Q: What surface does this nanobody cover on its target, a DUF2087 domain-containing protein from Spirochaetota?

Target: MTFMENVENLKTIVNSDGIIIRWPKKKEEKRAVLEYLITKFEKGCKYSELEVNLIIKKWHSFGDHSLLRRELYDAFLMDRSPDCSEYWVHETE

Starting nanobody: QVQLQESGGGTVQPGGSLKLSCSAAPELTISKYNMGWFRQAPGQEREFVAGILRINDITYYADSVKGRFTISRDNAMNAVYLQMNSVKAEDTAVYYCAARSPRRASLGVSGFDYWGQGTQVTVSS

A: It covers a target helix bearing Leu50, Glu51, Leu54, Ile55 and Lys58, the preceding loop from Glu42 to Ser48, and nearby Glu86. Numbering is sequential along each chain, without an antibody scheme. All structures and binding outcomes here are computed rather than measured.

Q: Binder Ile58 rests on target Ile55 and Lys58, and Tyr60 on target Leu50 and Leu54. Is an I58L, Y60I design better, worse or the same?

A: Worse, by prediction. Both keep their partners and Leu58 adds target Leu54, but binder Leu107 loses its packing, perhaps because the nanobody shifts.

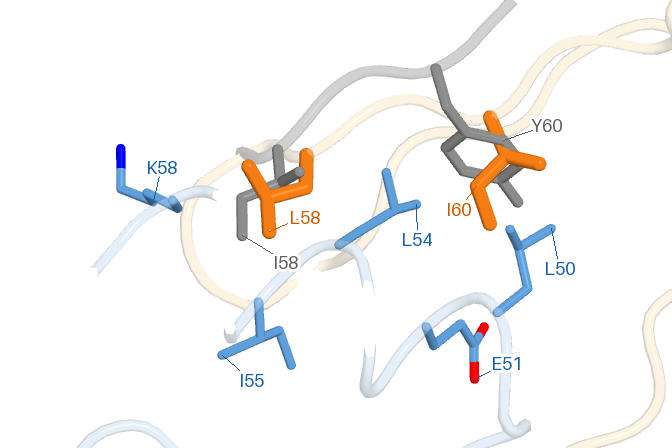
I58L and Y60I near target Leu50, Leu54 and Lys58, with old side chains gray, new ones orange and target residues blue. Dashes in these pictures mark polar contacts in a single prediction; the description keeps to bonds found in a majority of the models.

Q: Binder Pro102 touches target Cys45 and shares a backbone hydrogen bond with target Lys46. Is the starting design worse after P102Y plus Y60L, on the helix?

A: Yes, predicted binding is far worse. No reliable pose emerges, so contacts cannot explain why.

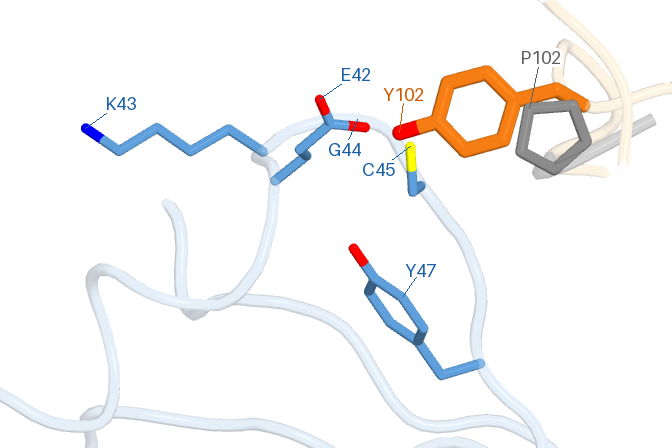
P102Y overlaid on the earlier pose, near target Gly44 and Cys45.

Q: Binder Leu53 meets target Glu51, and Arg104 grazes target Lys46. Is binding worse or better with L53R, R104E and another proline mutation, P102T?

A: Far worse in the model, with no dependable placement. Losing proline's rigidity may contribute.

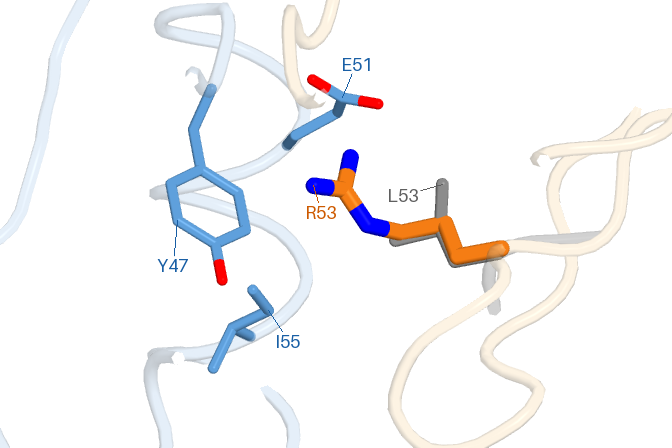
L53R overlaid on the earlier pose, near target Tyr47, Glu51 and Ile55.

Q: Binder Ile55 contacts target Phe41, Glu42 and Ile55, while Arg103 hydrogen-bonds to target Gly44's backbone. What would you expect from I55M and R103H, with I58V over the helix?

A: Expect weaker binding, likely. His103 keeps the bond and Val58 adds target Leu54, but Met55 retains only target Glu42. Binder Tyr60 and Leu107 also lose some packing, which may outweigh new hydrogen bonds from binder Asn56.

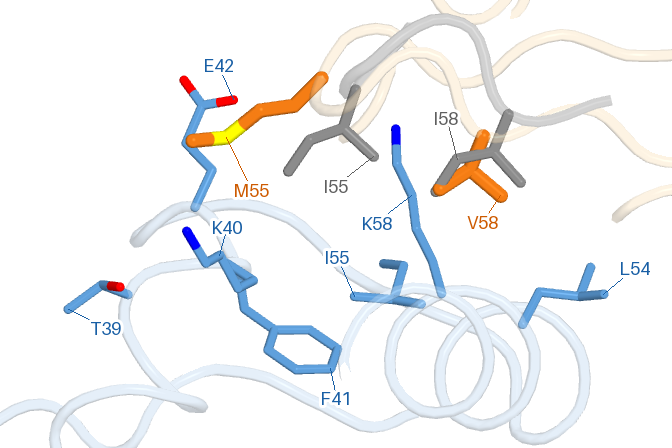
I55M and I58V near target Glu42, Ile55 and Lys58.

Q: Binder Ser110 has no stable contact. Is S110G, with I55K and R104Y beside the target loop, better, worse or the same?

A: Far worse, as computed, and the pose is uncertain. Lysine's charge may sit badly where isoleucine packs.

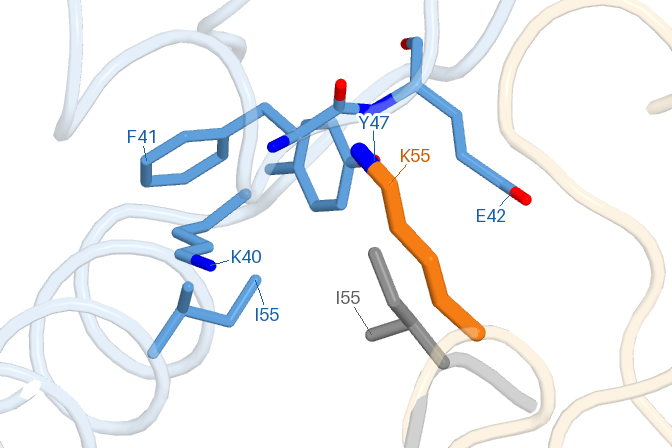
I55K overlaid on the earlier pose, near target Glu42, Tyr47 and Ile55.

Q: Binder Arg54 forms a salt bridge with target Glu42, and Ala105 nestles among target Lys46, Tyr47, Ser48 and Glu86. Is binding worse after R54K and A105M?

A: Yes, it is predicted to be much worse, without a trustworthy pose. Methionine may crowd that niche, or lysine may bridge less well.

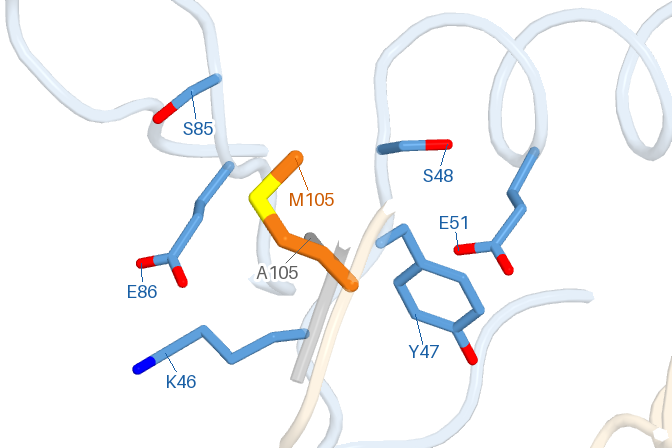
A105M near target Lys46, Tyr47, Ser48 and Glu86.

Q: Binder Arg100 makes a salt bridge with target Glu51. Is binding worse or better with R100I plus I58Y, by target Lys58?

A: Far worse, says the prediction, with no settled pose. Isoleucine cannot pair with glutamate, though tyrosine's bulk could also matter.

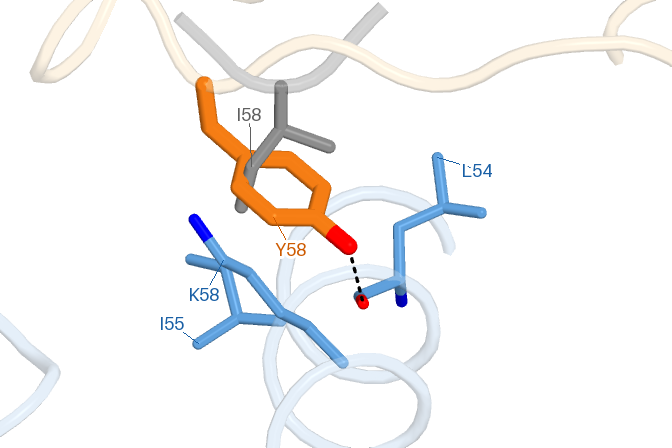
I58Y near target Leu54, Ile55 and Lys58.

Q: Binder Asn34 only brushes target Glu51. What would you expect from N34L, with R100K at the salt bridge and P102Y at the loop?

A: Expect much weaker binding, likely. The pose is unresolved, and keeping the positive charge is apparently not enough in this combination.

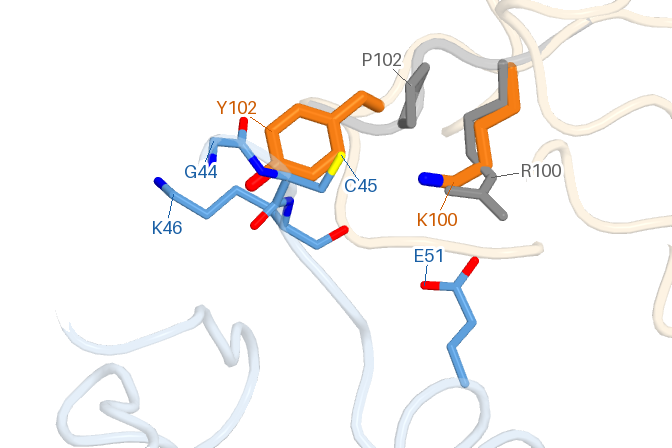
P102Y and R100K overlaid on the earlier pose, near target Cys45, Lys46 and Glu51.

Q: Is I55R with P102Y, changing the contacts at target Glu42 and Cys45, better, worse or the same?

A: Far worse in the model, which cannot place it reliably. Every P102Y design fares this way, but none isolates that mutation.

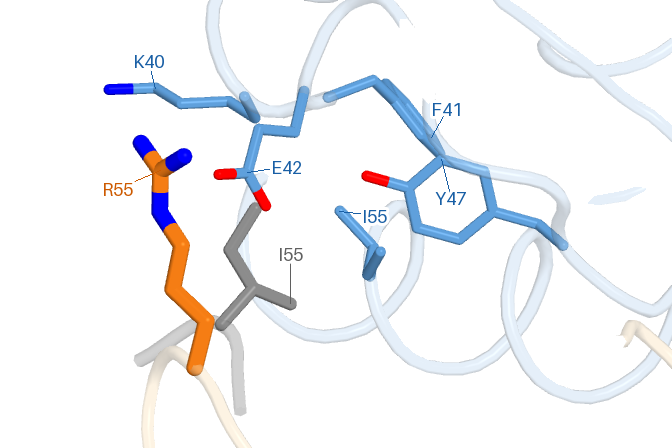
I55R near target Phe41, Glu42 and Tyr47.

Q: Binder Asn56 leans on target Lys58. Is the starting design worse after N56A, with L53M by target Glu51 and I55T by target Glu42?

A: No, it is predicted to bind better, and becomes the best design so far. Met53 spreads across target Tyr47, Glu51, Leu54 and Ile55. Thr55 hydrogen-bonds to target Glu42 and Tyr47, and Ala56 keeps the lysine contact. Flexible methionine and a small hydroxyl plausibly suit this partly polar surface, though their contributions cannot be separated.

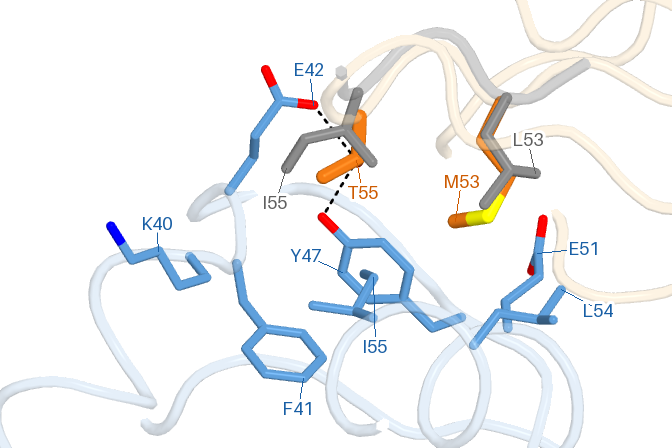
I55T and L53M near target Glu42, Tyr47, Glu51 and Leu54.

Q: From that design, is binding worse or better with R54H, T55I and R100L, replacing the partners of target Glu42, Tyr47 and Glu51?

A: Far worse, by prediction, with no credible pose. Removing both bridging arginines and the hydroxyl probably leaves those glutamates poorly matched.

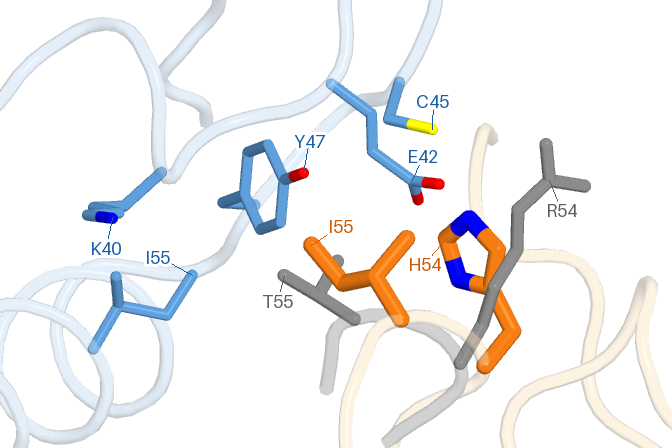
T55I and R54H overlaid on the earlier pose, near target Glu42 and Tyr47.

Q: Neither binder Ser110 nor Phe112 touches the target consistently. What would you expect from S110E and F112Y?

A: Expect stronger binding, probably, and both carry forward into the best design so far. Neither gains a lasting contact, and binder Pro102 stops packing against target Cys45, so the contacts leave this gain unexplained.

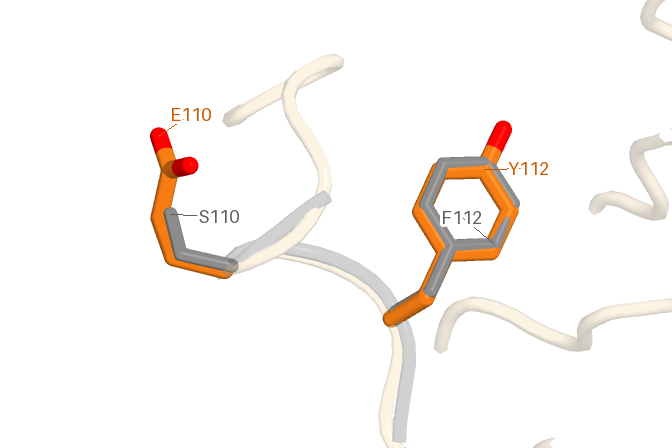
S110E and F112Y, with no target residue close enough to draw.

Q: Binder Leu107 lies against target Ser48, Leu50 and Glu51, Asn34 grazes that glutamate, and Arg103 now just skims target Gly44 and Lys46. Is N34D, R103W, L107N better, worse or the same?

A: Far worse, as modelled, with no clear pose. Polar asparagine may be a poor partner for target Leu50.

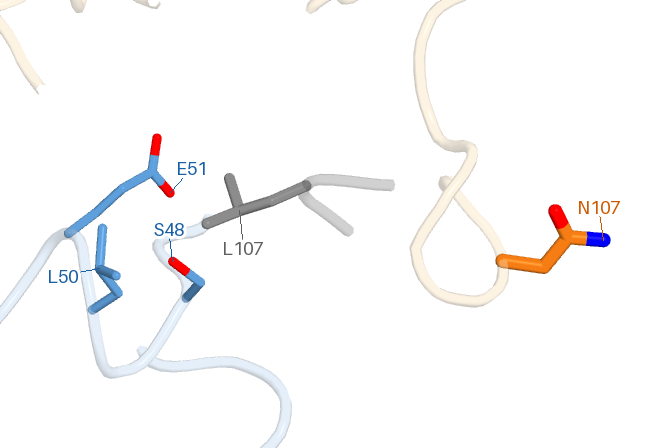
L107N overlaid on the earlier pose, near target Ser48, Leu50 and Glu51.

Q: Binder Arg103 and Arg104 both brush the target loop. Is the best design so far worse after R103I and R104K?

A: No, predicted binding is about the same, and neither is kept. The replacements touch just as lightly, suggesting these side chains contribute little.

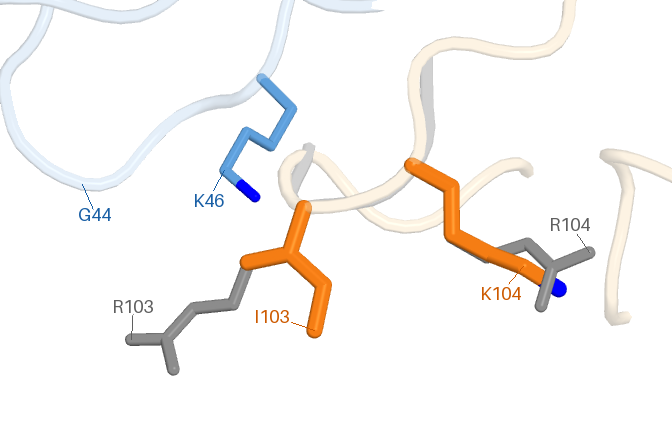
R103I and R104K near target Gly44 and Lys46.

Q: Binder Met53, Thr55 and Ala56 span target Glu42, Tyr47 and the helix. Is binding worse or better with M53F, T55K and A56G?

A: Far worse in the prediction. Phe53 misses target Tyr47 and Lys55 hardly reaches target Glu42, although Gly56's backbone bonds to target Lys58. Losing threonine's hydrogen bonds is a likely cost.

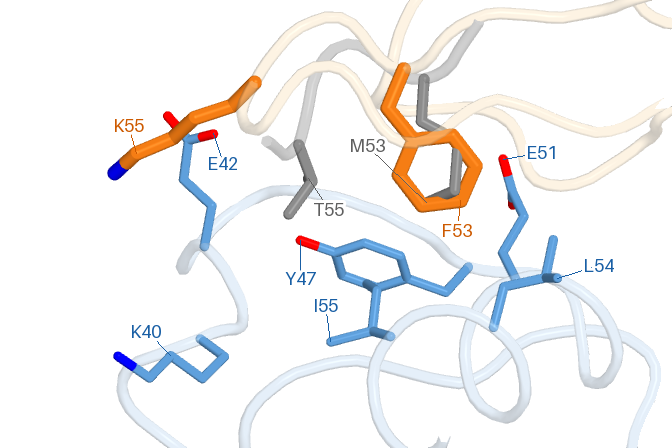
M53F and T55K near target Glu42, Tyr47 and Glu51.

Q: Binder Ile58 now covers target Leu54, Ile55 and Lys58, and Pro102 retains its backbone bond. What would you expect from I58K and P102A?

A: Expect far weaker binding, likely, with no convincing pose. The new lysine may repel target Lys58, and alanine may loosen the binder's loop.

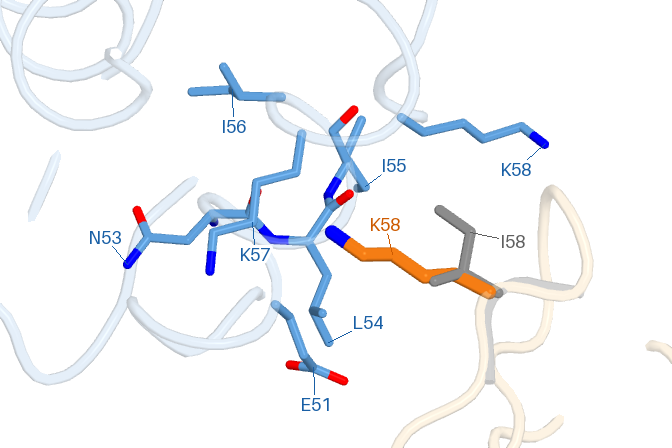
I58K overlaid on the earlier pose, near target Leu54, Ile55 and Lys58.

Q: Binder Met53 reaches target Tyr47 and the helix, and Ala56 meets target Lys58. Is M53L with A56G better, worse or the same?

A: Far worse, as computed. Leu53 loses target Tyr47 and Leu54, Gly56 has no stable contact, and the unchanged Thr55 loses its hydrogen bonds and packing. This suggests threonine relies on its neighbours for positioning.

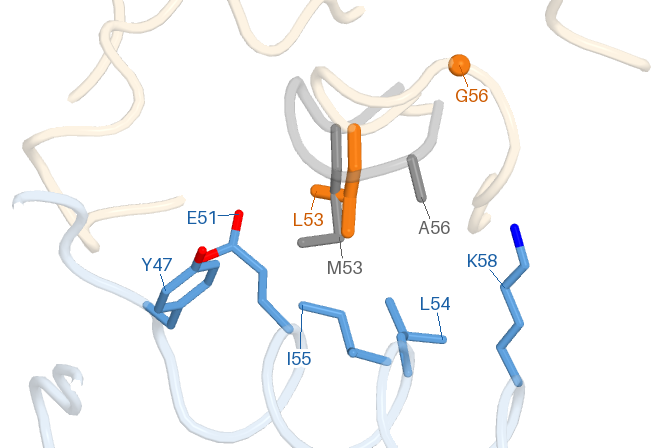
M53L and A56G near target Tyr47, Leu54 and Lys58.

Q: Which design is best overall?

A: The one carrying L53M, I55T, N56A, S110E and F112Y. It is predicted to bind far better than the start, with a confidently modelled interface.

Final nanobody: QVQLQESGGGTVQPGGSLKLSCSAAPELTISKYNMGWFRQAPGQEREFVAGIMRTADITYYADSVKGRFTISRDNAMNAVYLQMNSVKAEDTAVYYCAARSPRRASLGVEGYDYWGQGTQVTVSS

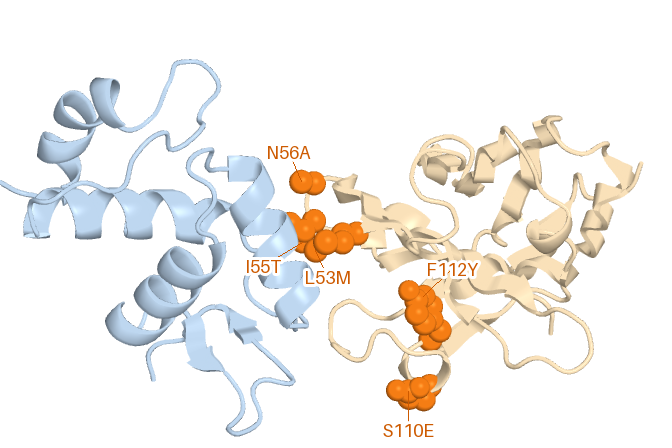
The final complex, with the target pale blue, the binder pale orange and mutated side chains as orange spheres.

Q: What does this target want from a binder?

A: In CDR2, the predictions favor flexible, hydrophobic Met53, small, hydrogen-bonding Thr55 and compact Ala56 as a set, with hydrophobic Ile58 and aromatic Tyr60 against the helix. They favor binder Arg54 and Arg100 opposite target Glu42 and Glu51. In CDR3, they favor rigid Pro102, small Ala105 and nonpolar Leu107, plus Glu110 and Tyr112 together for unclear reasons.

They disfavor designs that replace the bridging arginines or the proline, put positive charge at binder positions 53, 55 or 58, use glycine at 56, or add bulk at 105. Since the mutations come in groups, each single-position preference remains an inference.